# Side-chain changes in a minibinder against TusB

The target is the sulfurtransferase complex subunit TusB from Pseudomonadota.

Target sequence: MTLHLLSRMIETREVAALLNATLRPGDTCLFIQSGVYLAVNNRFGELFSSPVSETVNFRALADHVSARGLSDLLAPKIHTIDYTEFVTLSAENDKCITW

Starting binder sequence: SRKKFRKALKKIFKDYAKAIKAKKKGDKKKVAKYMEKFIDEDAKFTEEYDPRQMDEFEDMMEAAEDDPEVVNFMKNYFKALKSRS

Co-folded model of the target and the binder:
Amino acid sequence: MTLHLLSRMIETREVAALLNATLRPGDTCLFIQSGVYLAVNNRFGELFSSPVSETVNFRALADHVSARGLSDLLAPKIHTIDYTEFVTLSAENDKCITW
Amino acid sequence: SRKKFRKALKKIFKDYAKAIKAKKKGDKKKVAKYMEKFIDEDAKFTEEYDPRQMDEFEDMMEAAEDDPEVVNFMKNYFKALKSRS
Repeated sequence: MTLHLLSRMIETREVAALLNATLRPGDTCLFIQSGVYLAVNNRFGELFSSPVSETVNFRALADHVSARGLSDLLAPKIHTIDYTEFVTLSAENDKCITW
Repeated sequence: SRKKFRKALKKIFKDYAKAIKAKKKGDKKKVAKYMEKFIDEDAKFTEEYDPRQMDEFEDMMEAAEDDPEVVNFMKNYFKALKSRS
């Protein structure tokens, strides 16, 4: 299973399409840094509209979300994690791709 | 350059190793510190990545590390870099 680090805005349709084509059931998407803006309700729904997204785990790094004032704006599927959980997640996946 | 590439990877894995060490000690402050450094370093490296530089260095890096969690992360990190090219 793959951990996808979403560290910045995805601003092109080509990158968004590639991300969605790369996702597999059981993968995890972790929003960090300015990538946490992709986890906001309307933007999240636009980016992750494919059926495979129903089988993907969505996480956001809590400190990065709160630093940007986004805690109350996250899409319902997003669960926040701390840095210890991040280390565990990075160690448990077979691949780690940064977008 | 090859030297710059190696230095960047050493920094990434050094900070990750420090985060693993801190996690084992239960030191949440240090885990946060070193994972934040790892995040910044990985983001920069991913933007500048050249896959043609990997083969010899990959084996050397893995052989130099004693912690199996760090070695496993190195293997997964290199695997992901190769799959993007």

Every structure and every effect on binding described here is a computational prediction, not a measurement.

## Phenylalanine in place of Tyr16, valine in place of Ala43, glutamate in place of Gln53

Given Phe16, Val43 and Glu53, the mutant is expected to surpass the starting binder in binding the target. On binder helix 1, Tyr16 hydrogen-bonds to the target's Ser90, whereas phenylalanine, lacking the hydroxyl, rests against Val87, Ser90 and Ala91. Val43 only grazes the target, and loop position 53 makes no lasting contact. Nonpolar packing may explain the gain, though no change is isolated. All three are carried forward as the running best.

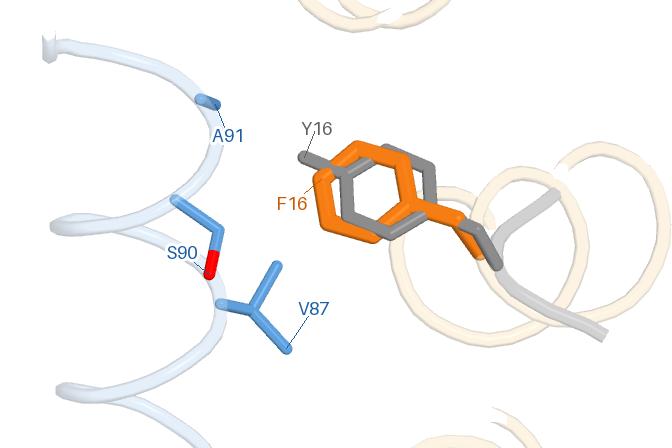
Phenylalanine in place of Tyr16 near the target's Val87, Ser90 and Ala91, with the old side chain gray, the new one orange and target residues blue. Only one of the repeated predictions is pictured each time, with dashes for its possible hydrogen bonds; some don't hold up in repeat predictions, and the text doesn't count them.

## Tyrosine in place of Glu36, threonine in place of Val43, phenylalanine in place of Ala80

Predicted binding with Tyr36, Thr43 and Phe80 is sharply reduced, and no reliable complex emerges. In the running best, Glu36 on helix 2 hydrogen-bonds to the target's His64 and Tyr83, while Ala80 on helix 4 lies against its Cys96 and Ile97. A bulky ring could disrupt either site, but the changes cannot be separated.

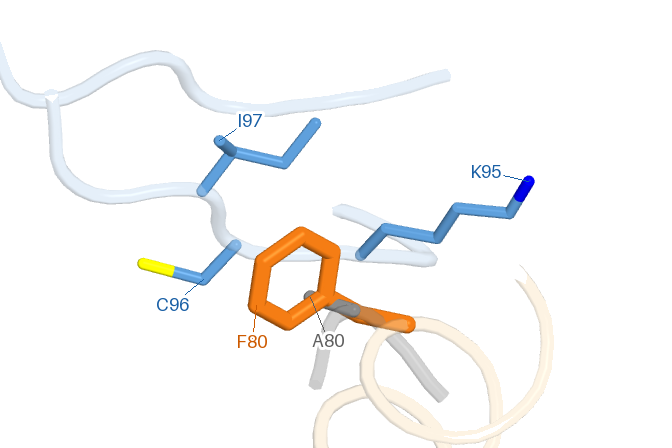
Phenylalanine in place of Ala80, with the target's Lys95, Cys96 and Ile97.

## Leucine in place of Ile20, leucine in place of Val31, threonine in place of Glu36

Computationally, the binder carrying Leu20, Leu31 and Thr36 binds far less favorably than the running best, with no dependable placement. The leucines reshape nonpolar side chains that meet the target's Val87 and Tyr83, respectively. Threonine is probably too short to reproduce Glu36's hydrogen bonds, although any of the three could be responsible.

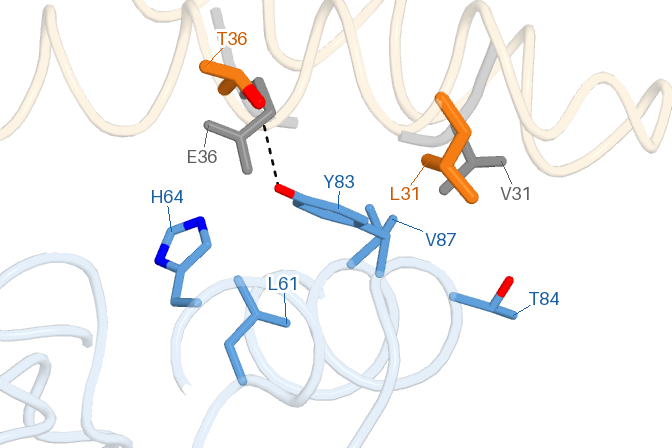
Threonine in place of Glu36 and leucine in place of Val31, with the target's Leu61, His64, Tyr83, Thr84 and Val87.

## Tyrosine in place of Phe5, lysine in place of Asp40, aspartate in place of Thr46

Given Tyr5, Lys40 and Asp46, the mutant is expected to fall far short of the running best, and its position on the target is uncertain. Phe5 has no stable target contact, but on helix 2 Asp40 hydrogen-bonds to the target's Gln33 and Thr46 leans on its Thr98. Reversing one charge and adding another at a packing site are both plausible costs.

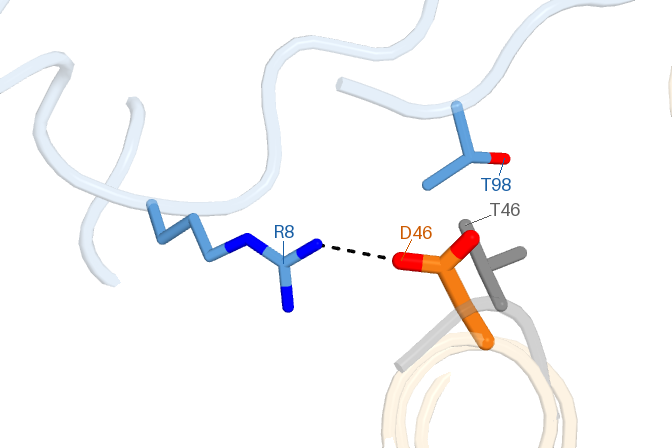
Aspartate in place of Thr46, with the target's Arg8 and Thr98.

## Valine in place of Asp42

Modelled binding with Val42 drops steeply, leaving no credible bound arrangement. Asp42, on helix 2, both presses against the target's Thr98 and hydrogen-bonds to it. Valine's branched hydrocarbon side chain cannot form that bond, which suggests that this site needs a suitably placed polar group.

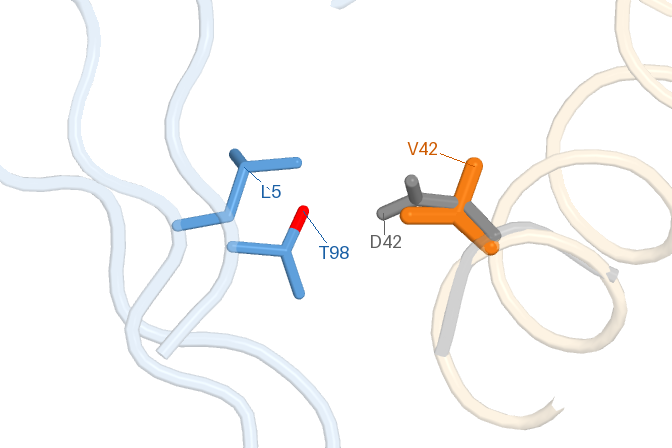
Valine in place of Asp42, laid onto the earlier design's pose, with the target's Leu5 and Thr98.

## Isoleucine in place of Val31, asparagine in place of Asp40, alanine in place of Val43

Computationally, the binder carrying Ile31, Asn40 and Ala43 binds comparably to the running best, which is retained. Ile31 adds the target's Thr84 to its contact with Tyr83, and Asn40 keeps the bond to Gln33, so a charge seems unnecessary there. Ala43 withdraws from the target, and packing on its Thr98 and Cys96 thins elsewhere. Gains and losses may cancel.

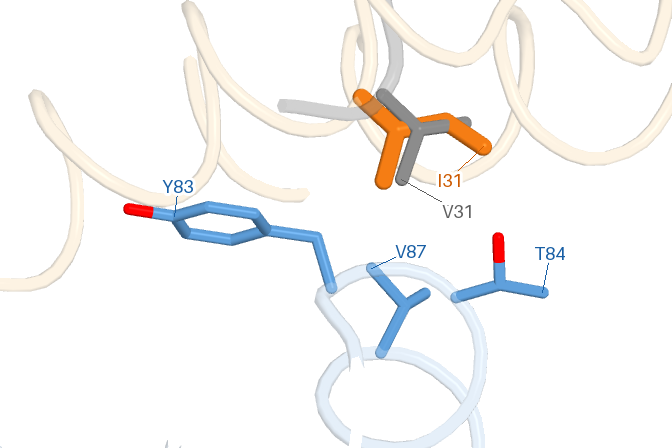
Isoleucine in place of Val31, with the target's Tyr83, Thr84 and Val87.

## Leucine in place of Asn76

Given Leu76, the mutant is expected to bind far more weakly than the running best, and no trustworthy complex is found. Asn76, on helix 4, hydrogen-bonds to the backbone of the target's Asn93 and rests against Asp94. Leucine is similar in size but has no amide, so it probably leaves this polar loop without a partner.

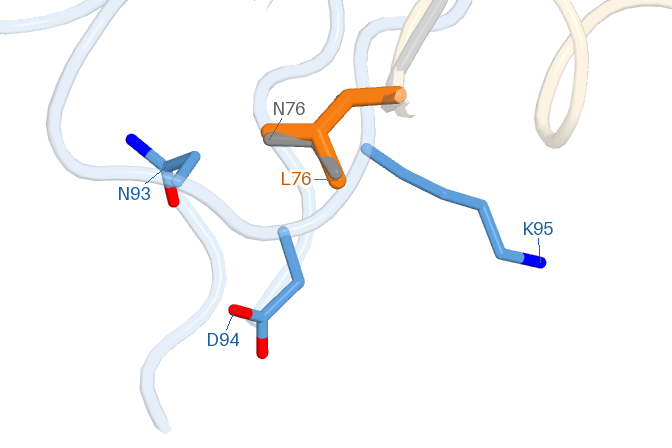
Leucine in place of Asn76, with the target's Asn93, Asp94 and Lys95.

## Glycine in place of Ala80

Predicted binding with Gly80 improves greatly. Alanine sits against the target's Cys96 and Ile97, while glycine only brushes that strand, and the binder's Asn76 gains a backbone-to-backbone hydrogen bond with Cys96. Glycine usually destabilizes a helix, but here removing a methyl group seems to let helix 4 settle closer to the strand. This mutant becomes the running best.

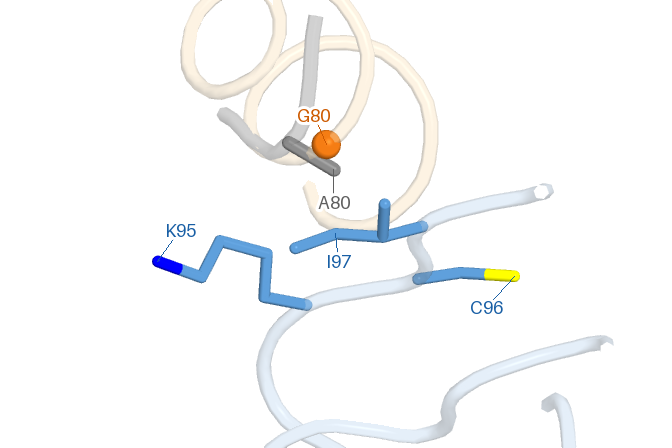
Glycine in place of Ala80, with the target's Lys95, Cys96 and Ile97.

## Glutamine in place of Phe16, valine in place of Thr46, tyrosine in place of Phe73

Computationally, the binder carrying Gln16, Val46 and Tyr73 binds much less favorably than the running best. Gln16 trades packing on the target's Val87 and Ser90 for hydrogen bonding to Ser90. On helix 4, Tyr73 loses phenylalanine's contact with that serine, and neighboring Asn72 loses its bond to the target's Ala91. Val46 still meets Thr98. Despite new packing elsewhere, polar groups may suit the Ser90 patch poorly.

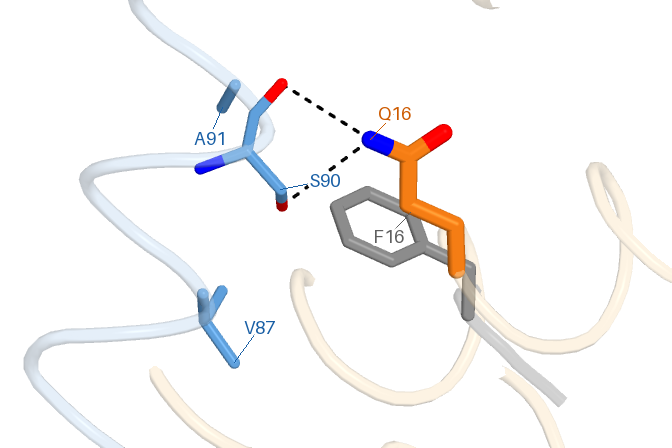
Glutamine in place of Phe16, with the target's Val87, Ser90 and Ala91.

## Valine in place of Thr46

Given Val46 alone, the mutant is expected to surpass the running best, and the change is kept. Valine exchanges threonine's hydroxyl for a methyl group and still lies against the target's Thr98, while the binder's Ser83 gains contact with the target's Ile97. The site appears to prefer nonpolar packing, and the preceding mutant's loss probably comes from Gln16, Tyr73 or both.

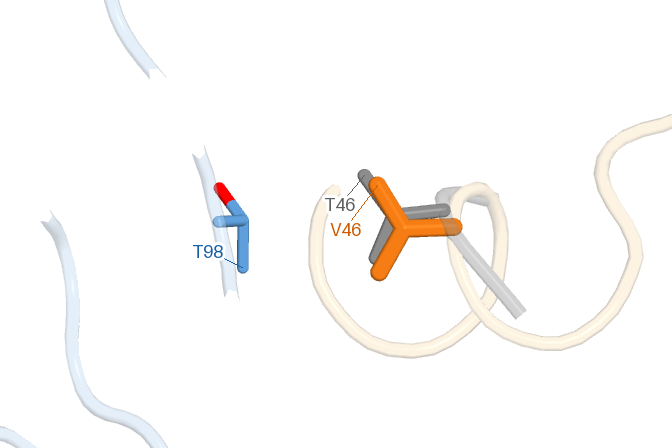
Valine in place of Thr46, with the target's Thr98.

## Serine in place of Gly80

Modelled binding with Ser80 is greatly reduced. Serine hydrogen-bonds to the backbone of the target's Cys96, but the binder's Asn76 loses its own backbone bond there, and both Asn76 and Lys79 come away from the target's Lys95. Even a small side chain seems to hold helix 4 off the strand.

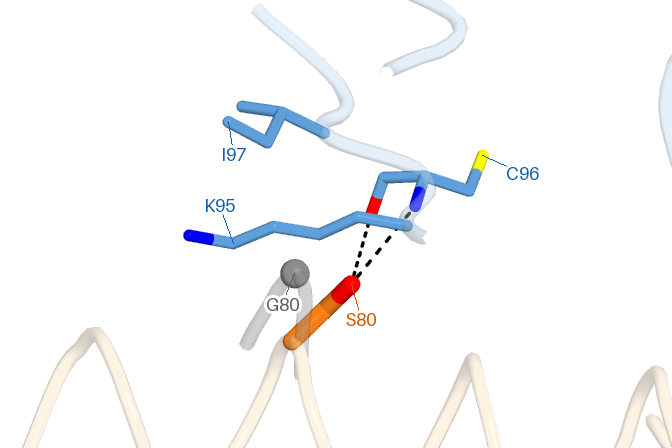
Serine in place of Gly80, with the target's Lys95, Cys96 and Ile97.

## Isoleucine in place of Val31, serine in place of Asn72, tryptophan in place of Gly80

Computationally, the binder carrying Ile31, Ser72 and Trp80 compares very unfavorably with the running best. Ile31 again reaches the target's Thr84, and Ser72 preserves the bond to its Ala91 backbone. Trp80 spreads across the target's Cys96, Ile97 and Thr98 and hydrogen-bonds to Cys96, yet Asn76's backbone bond disappears again. That parallel with serine makes tryptophan the likeliest cause, though it is not isolated.

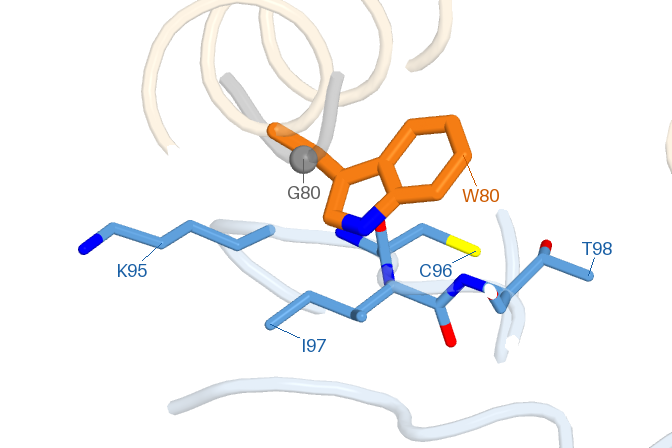
Tryptophan in place of Gly80, with the target's Lys95, Cys96, Ile97 and Thr98.

## Proline in place of Lys23, serine in place of Asp40, lysine in place of Asn72

Given Pro23, Ser40 and Lys72, the mutant is expected roughly to equal the running best, which stays in place. Position 23, on helix 1, gives up packing on the target's Thr84 and Val87 and a hydrogen bond to Thr88. Ser40 and Lys72 forfeit bonds to the target's Gln33 and Ala91. The contacts do not explain why so much loss costs so little.

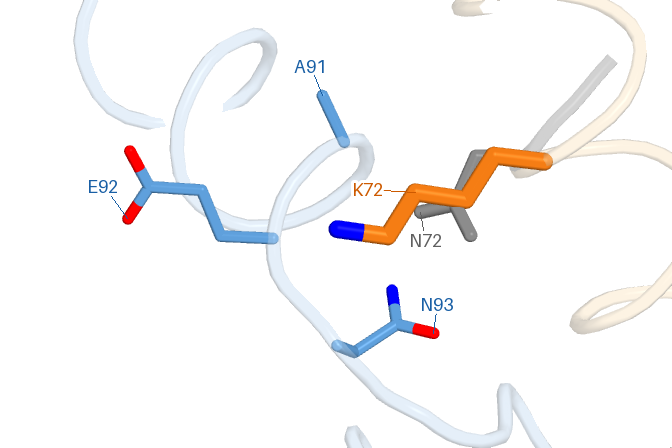
Lysine in place of Asn72, with the target's Ala91, Glu92 and Asn93.

## Methionine in place of Ile20, alanine in place of Lys23, glutamate in place of Asp59

Predicted binding with Met20, Ala23 and Glu59 improves, and all three are carried forward. Met20 keeps isoleucine's contact with the target's Val87, while Ala23 only skims the surface and lacks lysine's bond to Thr88. Position 59, on helix 3, has no lasting target contact. Methionine and alanine both favor helices, which may help, but the contacts offer no clear explanation.

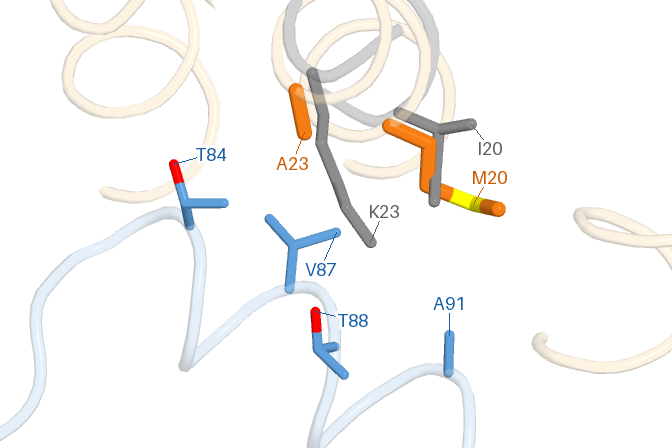
Alanine in place of Lys23 and methionine in place of Ile20, with the target's Thr84, Val87, Thr88 and Ala91.

## Glutamate in place of Asp42

Computationally, the binder carrying Glu42 binds far less favorably than the running best. Glutamate keeps both the hydrogen bond and the packing with the target's Thr98, but the binder's Phe16 and Ile39 lose the target's Ala91 and Ile32, respectively. The extra methylene may displace the binder. Together with the valine result, this suggests that both length and polarity matter here.

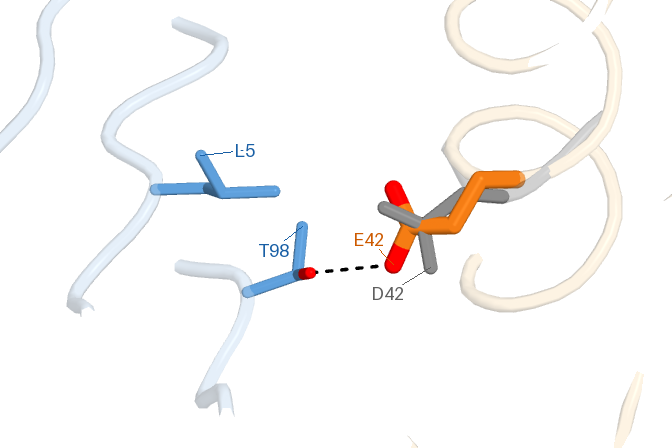
Glutamate in place of Asp42, with the target's Leu5 and Thr98.

## Proline in place of Asp50

Given Pro50, the mutant is expected to fall short of the running best. Neither residue at this loop position holds a target contact. Elsewhere, Phe16 loses the target's Ala91 and Asn76 regains its Lys95. Proline may constrain the loop and shift the helices, but any effect is indirect.

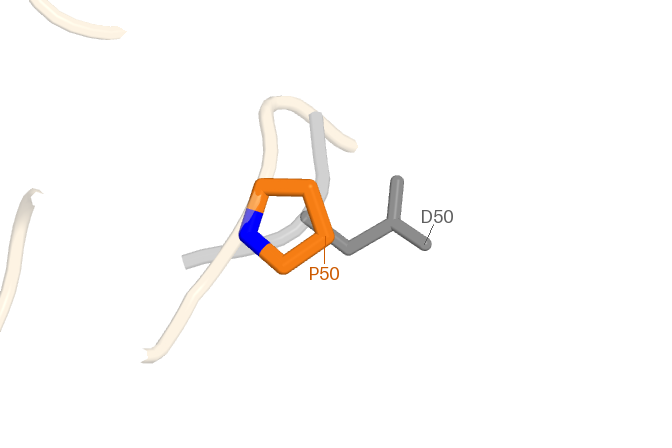
Proline in place of Asp50, with no target residue close enough to be drawn.

## The final design and what TusB asks of a binder

The best design overall is the mutant that introduces Met20, Ala23 and Glu59, and it also inherits Phe16, Val43, Val46, Glu53 and Gly80. Its interface is modelled with confidence, and it is predicted to bind far better than the starting design.

Final binder sequence: SRKKFRKALKKIFKDFAKAMKAAKKGDKKKVAKYMEKFIDEDVKFVEEYDPREMDEFEEMMEAAEDDPEVVNFMKNYFKGLKSRS

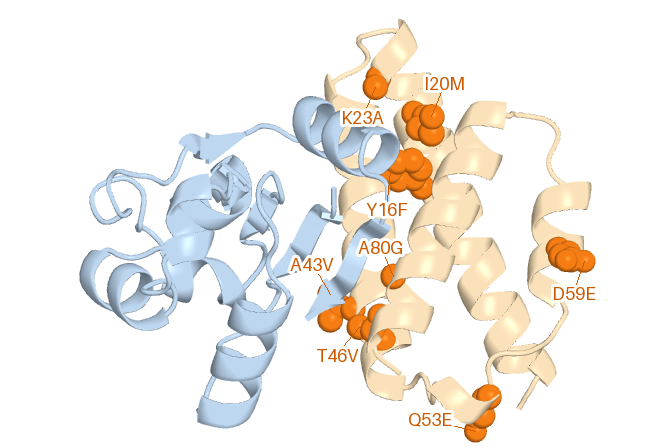
The whole final complex, with the target pale blue, the binder pale orange and side chains that differ from the start as orange spheres.

The predictions favor nonpolar cover for the target helix running from Tyr83 to Ala91, supplied by the binder's Phe16, Met20, Val31, Ala32, Met35, Ile39 and Phe73. Beside it, Glu36 bonds to the target's His64 and Tyr83, and Glu47 forms a salt bridge with its Arg8, although neither is tested alone. Binder positions 23, 40 and 72 appear more tolerant.

The clearest predicted preferences lie along the target's Asn93 to Thr98. The binder does best with a short carboxylate at 42, nonpolar valine at 46, an amide at 76 and glycine at 80, which seems to allow backbone bonding to the target's Cys96. The predictions argue against any side chain at 80, a longer or nonpolar residue at 42, leucine at 76, proline at 50 and, less certainly, polar groups at 16 and 73.